# Nanobody design against a Saprospiraceae periplasmic heavy metal sensor

Target, a periplasmic heavy metal sensor from a Saprospiraceae bacterium: MLARIIFCMTMGVAFISTWAQDTKDPGDPLQEYLLPPEFIIEHQKAIDLSDGQKESIREVVKTAQSTFYDLQWYLKEQMDQFTSLLAAESVDEVKALQQLDKVLGIETKIKKAQMTLMIRVKNTLTPAQQKKLKEIRAGS

Starting nanobody, numbered sequentially: QVQLVESGGGLVQPGRSLRLSCAASGYTLSLFLIAWYRQAPGKQRELVASIGSDGTARYADSVKGRFTISRDNGKNTVYLQMNSLKPEDTAVYYCNVNFGFYWGQGTQVTVSS

Computed backbone of the complex, before any changes:
Amino acid sequence: MLARIIFCMTMGVAFISTWAQDTKDPGDPLQEYLLPPEFIIEHQKAIDLSDGQKESIREVVKTAQSTFYDLQWYLKEQMDQFTSLLAAESVDEVKALQQLDKVLGIETKIKKAQMTLMIRVKNTLTPAQQKKLKEIRAGS
Amino acid sequence: QVQLVESGGGLVQPGRSLRLSCAASGYTLSLFLIAWYRQAPGKQRELVASIGSDGTARYADSVKGRFTISRDNGKNTVYLQMNSLKPEDTAVYYCNVNFGFYWGQGTQVTVSS
């Protein structure tokens, strides 16, 4: 557990999605409460999204893409600097820990942006639409 | 079910080229930022290239000038053209939407003499 948490926090963008749906991994605890935007968009006809809901979801997704794009590349740059510090024959402990804090701060921002996206998309849906999506997921 | 499917990997000699494809079923890729990642054995998954919905491309320093990301909205597909391949490019390559929570199985690229 601790190793998976640390690995998630210090790894690149790839570990942000360890909470994301993998069709072979049923253990994501947040899936009971929040659905990925991609799943909602895939089933928009089945849940009868209104034109207003579609437009709202598109705007929320577009805003999230801008944030994710910049943070993902920033995280890559800061991870590269971190690994460079660690590759030195003699590691500067103060600089390495300061760089680790920056990496962890970026990962926190990315996770909060993902959470914000999922919350805002969920909040555009009626309770009936949300129930229908859960039924579709259970039936797949 | 939302699916991203990577293809086009293989075993090639150094200096050769491969073109990877990322295709989606269930939703329109042209609306999203799409990124390619790679993971070598024993290493962390790393961001390689991204392409925004407006076509703006960005690359990791290790692949600039050799790799090109592009999209064909008519085929609902994103490509990664990999030229001048090196042994250090050996990895499983994945495509993913920027905010996406889905990872496929990836496609293996092996660069070896």
């Amino acid at each position: 557990m601790l190793a998976r948490i640390i690995f998630c926090m210090t790894m690149g963008v790839a570990f942000i999605s360890t909470w994301a749906q993998d069709t072979k991994d049923p253990g994501d605890p947040l899936q009971e409460y929040l659905l990925p935007p991609e799943f909602i968009i895939e089933h928009q006809k089945a849940i009868d999204l209104s034109d207003g809901q579609k437009e709202s979801i598109r705007e929320v997704v577009k805003t999230a893409q801008s944030t994710f794009y910049d943070l993902q590349w920033y995280l890559k740059e800061q991870m590269d600097q971190f690994t460079s510090l660690l590759a030195a024959e003699s590691v500067d402990e103060v600089k390495a820990l300061q760089q680790l804090d920056k990496v962890l701060g970026i990962e926190t921002k990315i996770k909060k942006a993902q959470m914000t996206l999922m919350i805002r998309v969920k909040n555009t849906l009626t309770p009936a639409q949300q129930k229908k999506l859960k039924e579709i997921r259970a039936g797949s | 079910q939302v699916q991203l499917v990577e293809s086009g990997g293989g075993l090639v000699q150094p200096g050769r080229s491969l073109r990877l494809s990322c295709a989606a079923s269930g939703y329109t890729l042209s609306l999203f930022l799409i990124a390619w990642y790679r993971q070598a054995p024993g290493k962390q998954r790393e961001l390689v290239a991204s392409i925004g919905s407006d076509g703006t491309a960005r690359y990791a320093d290790s692949v600039k000038g050799r790799f090109t990301i592009s999209r064909d909205n008519g085929k609902n597909t994103v490509y990664l053209q990999m030229n001048s391949l090196k042994p250090e490019d050996t990895a499983v390559y994945y495509c993913n939407v920027n905010f996406g929570f889905y990872w496929g199985q990836g496609t293996q690229v092996t660069v070896s003499s």

All structures and outcomes here are computed rather than measured, with each change in binding reflecting how a prediction model rates that variant's interface.

## Variant 1

Phe32Leu shrinks a CDR1 residue resting on target Ile41 and Val61, while Arg58Asn replaces a CDR2 residue that lies against target Tyr69 and Trp73 and pairs with Glu77. Computed binding goes down, so the starting design remains the parent. Leu32 only grazes target Gln65, and Asn58 keeps just Trp73. Lost hydrophobic packing, the lost salt bridge or both could be responsible.

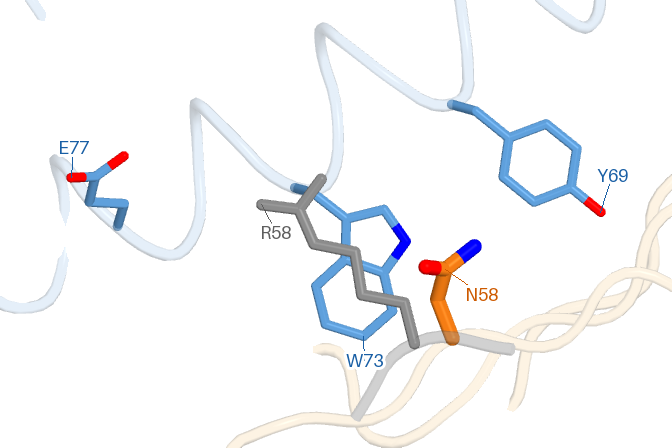
Arg58Asn, with the old side chain gray, the new one orange, and target Tyr69, Trp73 and Glu77 blue. Only one of the repeated predictions is pictured each time, with dashes for its possible hydrogen bonds; the text goes by what most predictions agree on, which may be fewer bonds.

## Variant 2

In CDR3, Phe99Pro removes a ring touching target Gln65, Phe68 and Leu117, and Tyr102Ile removes one touching Pro36. The pair is predicted to be harmless but is not kept. Pro99 retains target Phe68 and adds a backbone hydrogen bond with Gln114, while Ile102 meets Glu38. These gains may offset the lost packing.

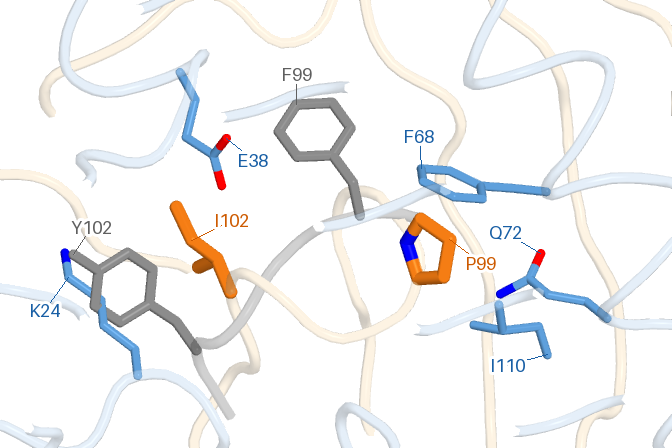
Phe99Pro and Tyr102Ile near target Glu38, Phe68 and Gln72, with the old binder overlaid on the new pose.

## Variant 3

Leu33Met alters a CDR1 contact with target Tyr69, and Phe101Asn takes a CDR3 ring away from target Pro36, Gln114 and Met118. The modelled interface rates about the same, and the parent stays. In a shifted pose, Met33 reaches target Phe68 as well as Tyr69, while Asn101 merely brushes Gln114. Either the ring is dispensable or methionine compensates.

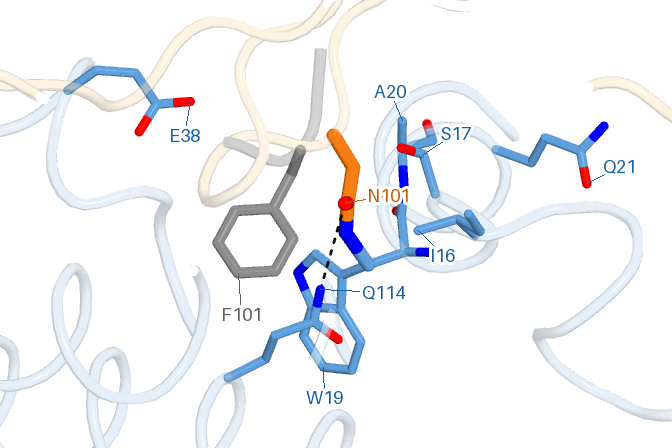
Phe101Asn near target Ala20, Glu38 and Gln114.

## Variant 4

Arg58Asn returns with Asn98Trp, Phe99Gln and Phe101Thr. The arginine pairs with target Glu77, and the old CDR3 residues cover a patch including target Phe68, Leu117 and Met118. The calculation strongly disfavors the combination, which is dropped. No reliable pose emerges, so contacts cannot explain the result, although losing a salt bridge and two aromatic rings together is a plausible cause.

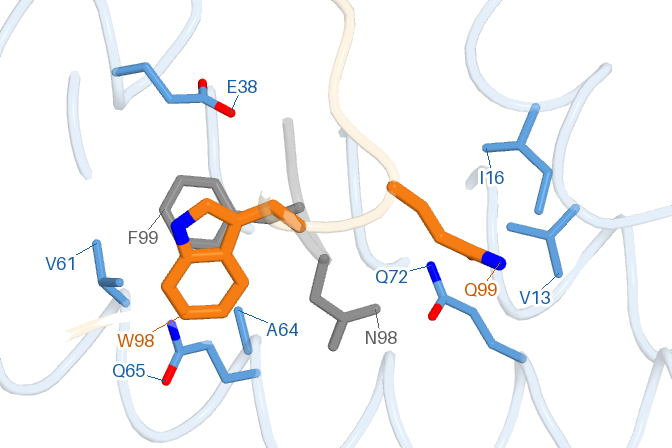
Phe99Gln and Asn98Trp near target Glu38, Val61 and Gln65, with the variant overlaid on the parent's pose.

## Variant 5

Leu29Phe enlarges a CDR1 residue with no consistent target contact, and Tyr59Gln replaces a CDR2 residue that skims target Trp73. The modelled interface improves, and this variant becomes the parent. Neither new side chain gains a contact. Elsewhere, binder Leu33 gains target Phe68 and a backbone hydrogen bond with Gln65, while binder Ser50 bonds to Gln72 and loses Tyr69. The benefit is probably indirect, perhaps through loop positioning, and cannot be assigned to either substitution.

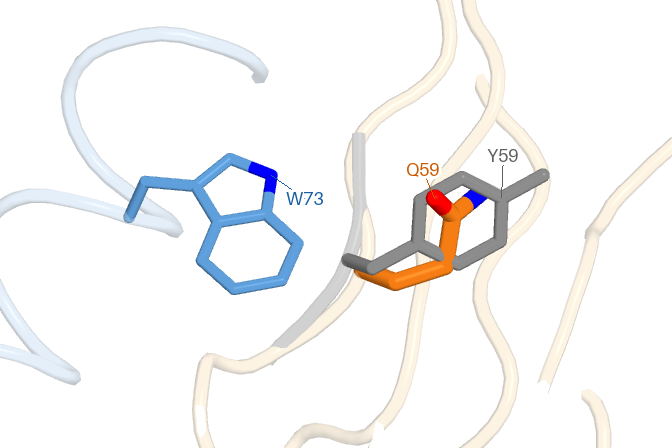
Tyr59Gln beside target Trp73.

## Variant 6

Leu33Met changes the residue contacting target Gln65, Phe68 and Tyr69, and Arg58Ser removes the side chain engaging target Trp73 and Glu77. Together they are expected to hurt, and neither is kept. Met33 extends to target Gln72, while Ser58 keeps Trp73 and hydrogen-bonds to Tyr69. These additions apparently fail to replace the salt bridge, the likelier cause given that variant 3 tolerates Met33.

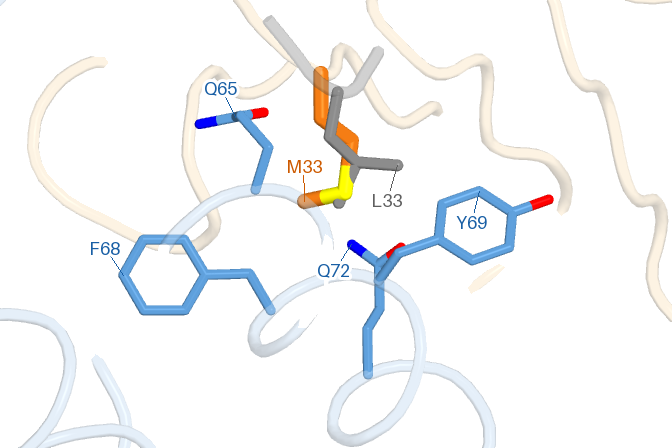
Leu33Met among target Gln65, Phe68, Tyr69 and Gln72.

## Variant 7

Leu33Ile reshapes the side chain on target Phe68 and Tyr69, and Phe101Lys replaces the ring on target Gln114 and Met118. Computed binding holds steady, leaving the parent in place. Ile33 preserves leucine's contacts, and Lys101 turns to target Ala20 and forms a salt bridge with Glu38. Packing seems to be traded evenly for charge pairing.

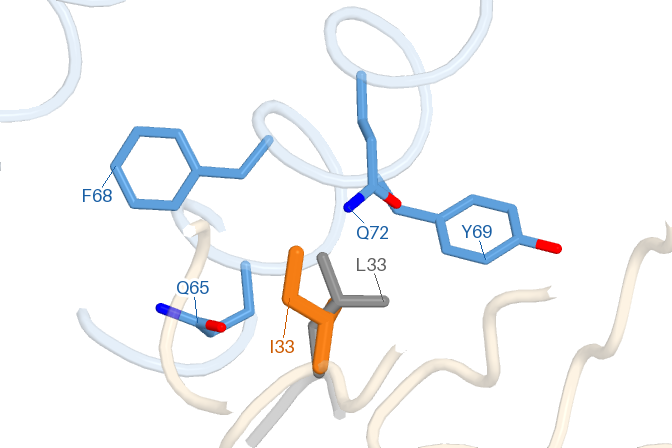
Leu33Ile among target Gln65, Phe68, Tyr69 and Gln72.

## Variant 8

Phe32Leu removes the ring lying on target Glu38, Ile41 and Val61, while Gln59Tyr restores the original residue at the edge of target Trp73. The modelled interface deteriorates, and the variant is set aside. Leu32 hardly reaches the target, Tyr59 stays peripheral, and the shifted pose loses hydrogen bonds with target Gln65 and Gln72. Leucine is probably too short for this patch, though the reversion may contribute.

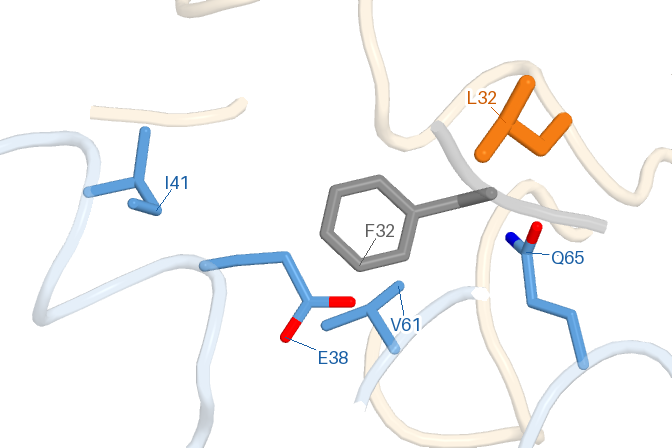
Phe32Leu with target Glu38, Ile41, Val61 and Gln65.

## Variant 9

Phe101Ser replaces the ring against target Gln114 and Met118, and Tyr102His changes the one against target Pro36 and Glu38. The calculation has no clear preference, so the parent stands. Ser101 only brushes target Ala20 and Gln21, and His102 finds no lasting partner. That suggests this end of CDR3 contributes little.

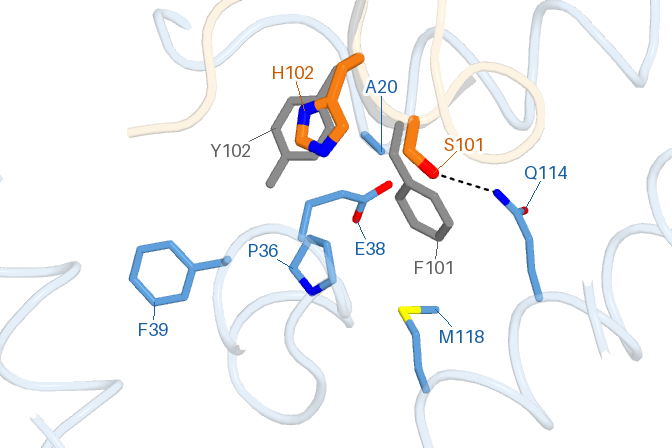
Phe101Ser and Tyr102His near target Pro36, Glu38, Gln114 and Met118.

## Variant 10

Leu31Phe enlarges a residue lightly touching target Ile41, Arg58, Val61 and Gln65, while Phe32Leu shrinks its neighbor on target Glu38, Ile41 and Val61. The swap is predicted to be harmful and is discarded. The pose moves, with Phe31 on target Val61 and Leu32 largely disengaged. A ring at binder position 31 apparently cannot stand in for one at 32.

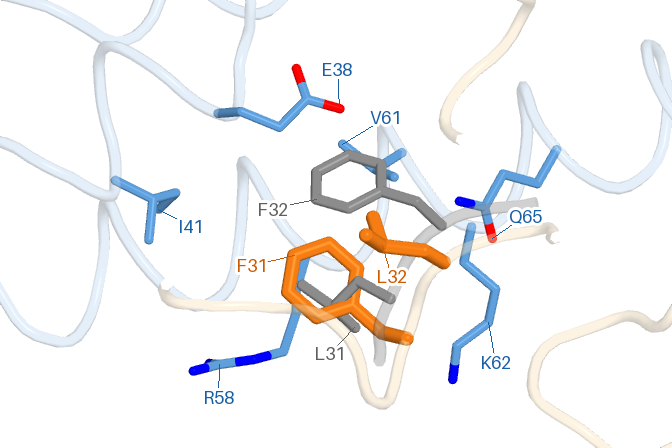
Phe32Leu and Leu31Phe near target Glu38, Ile41, Val61 and Gln65.

## Variant 11

Leu31Phe, at the same loose contact, now accompanies Arg58Asn, which replaces the binder arginine on target Trp73 and Glu77. Computed binding falls sharply, and the parent is retained. Phe31 lies against target Ile41 and Arg58 and makes a backbone hydrogen bond with Gln65. Binder Asn58 touches target Tyr69 and Trp73 but cannot form a salt bridge. That loss may compound a cost of the bulkier CDR1.

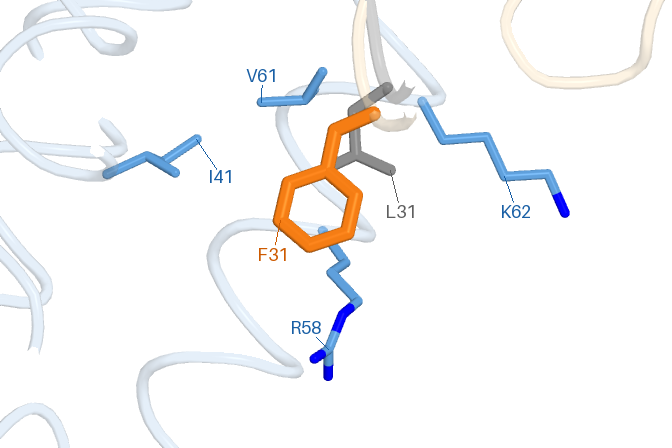
Leu31Phe beside target Ile41, Arg58, Val61 and Lys62.

## Variant 12

Leu31Phe again replaces the lightly engaged leucine, this time with Thr56Asn at a CDR2 contact with target Tyr69. This pair is disfavored by the calculation and is not adopted. Phe31 repeats its variant 11 contacts and Asn56 keeps Tyr69, but the pose shifts, and binder Ser50 and Phe99 lose target Gln72. The larger ring may gain local contacts at the expense of the overall fit, though no variant isolates it.

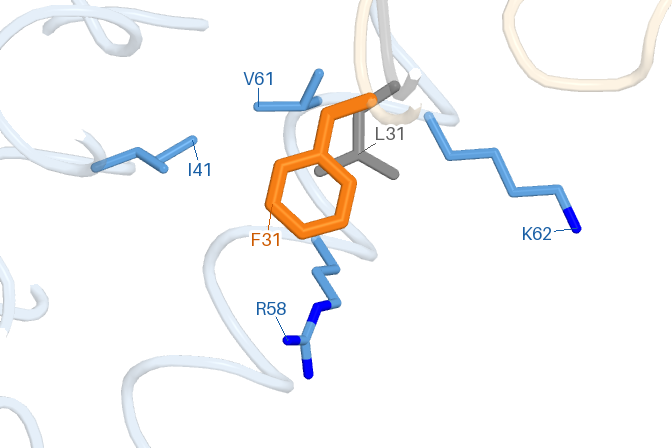
Leu31Phe with target Ile41, Arg58, Val61 and Lys62.

## Variant 13

Gly26His and Gln59Ile alter residues that skim target Glu42 and Trp73, respectively. Leu33Tyr changes the contact with target Phe68 and Tyr69, and Phe101Leu that with Gln114 and Met118. The set is expected neither to help nor to hurt, and is not carried forward. In a shifted pose, His26 and Ile59 contact little or nothing, Tyr33 keeps the backbone bond with target Gln65, and Leu101 covers Pro36, Gln114 and Met118. These positions appear permissive, although opposing effects could cancel.

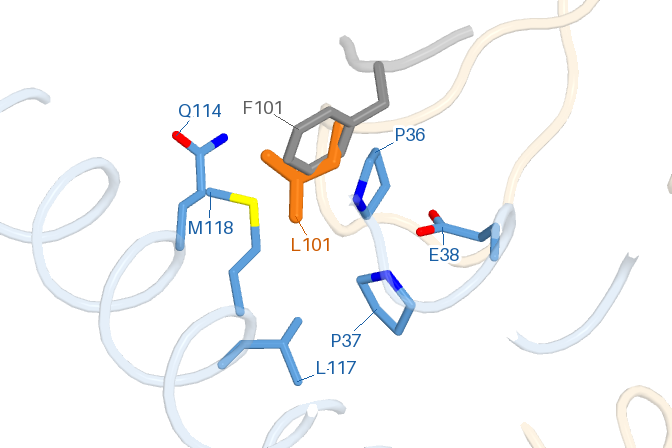
Phe101Leu near target Pro36, Gln114 and Met118.

## Variant 14

Leu33Gly strips away the side chain on target Phe68 and Tyr69. Gly52Ile and Ser53Gly change CDR2 residues without stable contacts, and Arg58Lys alters the partner of target Trp73 and Glu77. Computed binding goes up, making this the new parent.

The binder settles into a different pose, with Ile52 against target Gln65 and Tyr69. Backbone hydrogen bonds link binder Leu31, Gly33 and Gly53 to Gln65, and Gly33 and Ile34 to Tyr69. Lys58 keeps target Trp73 and pairs with Asp70 instead of Glu77. Glycine plausibly lets the loops approach while isoleucine fills the vacated space, but the four substitutions share the credit.

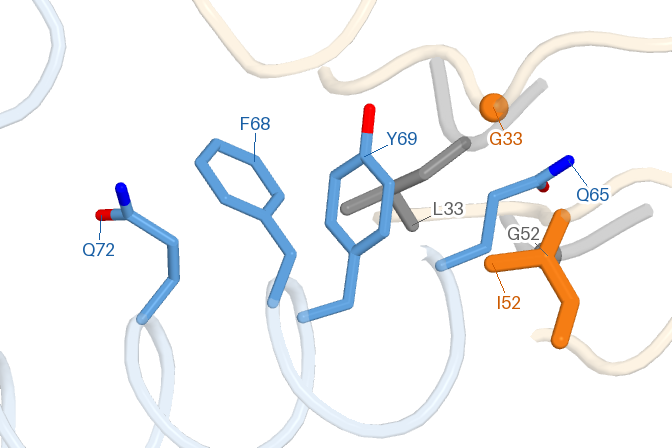
Leu33Gly and Gly52Ile against target Gln65, Phe68, Tyr69 and Gln72.

## Variant 15

Leu31Ile and Phe32Arg replace residues that together cover target Pro37, Glu38, Ile41, Arg58 and Val61. Gly33Ala adds a methyl group at the backbone contact with target Gln65 and Tyr69, and Tyr102Lys removes a hydrogen-bond partner of Glu38. The modelled interface deteriorates severely, so the parent stays.

The pose changes: Ile31 disengages, Arg32 moves to target Lys62, and Lys102 makes only glancing contacts. Ala33 still touches target Gln65 and Tyr69, but the backbone bonds from binder positions 31, 33, 34 and 53 disappear. A charge at the hydrophobic patch and crowding at position 33 are both plausible causes.

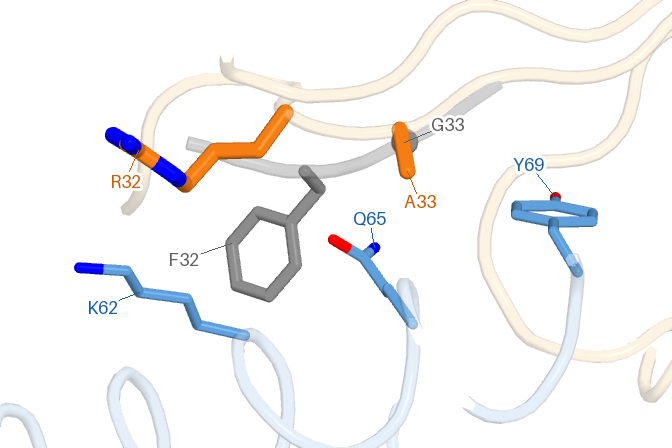
Phe32Arg and Gly33Ala near target Lys62, Gln65 and Tyr69, with the old binder overlaid on the new pose.

## What the predictions favor

The best design is variant 14: QVQLVESGGGLVQPGRSLRLSCAASGYTFSLFGIAWYRQAPGKQRELVASIIGDGTAKQADSVKGRFTISRDNGKNTVYLQMNSLKPEDTAVYYCNVNFGFYWGQGTQVTVSS

It carries Leu29Phe, Leu33Gly, Gly52Ile, Ser53Gly, Arg58Lys and Tyr59Gln. Its interface is confidently modelled, and its predicted binding is far better than the starting design's.

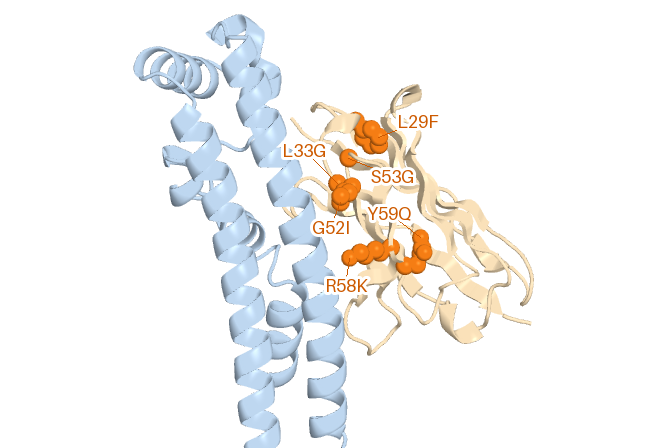
The whole final complex, with the target pale blue, the binder pale orange and side chains that differ from the start as orange spheres.

The predictions favor a close fit along the target helix bearing Gln65, Tyr69 and Trp73, obtained here with binder glycines at 33 and 53 alongside a hydrophobic Ile52. They also favor an aromatic Phe32 on target Ile41 and Val61, and a positive side chain at binder position 58 within reach of target Asp70 or Glu77. Every variant lacking that ring or that charge fares worse, though always alongside other substitutions. Binder Tyr37, Glu46, Leu47 and Ser50 engage target Gln72, Trp73 and Lys76 and remain untested.

CDR3 appears more forgiving. Binder Phe99 makes broad contacts, yet one variant tolerates proline there, and positions 101 and 102 accept varied side chains. The predictions argue against leucine or arginine at binder position 32, a neutral residue at 58, phenylalanine at 31 and, less certainly, enlarging Gly33 once Ile52 is present or rewriting much of CDR3 at once.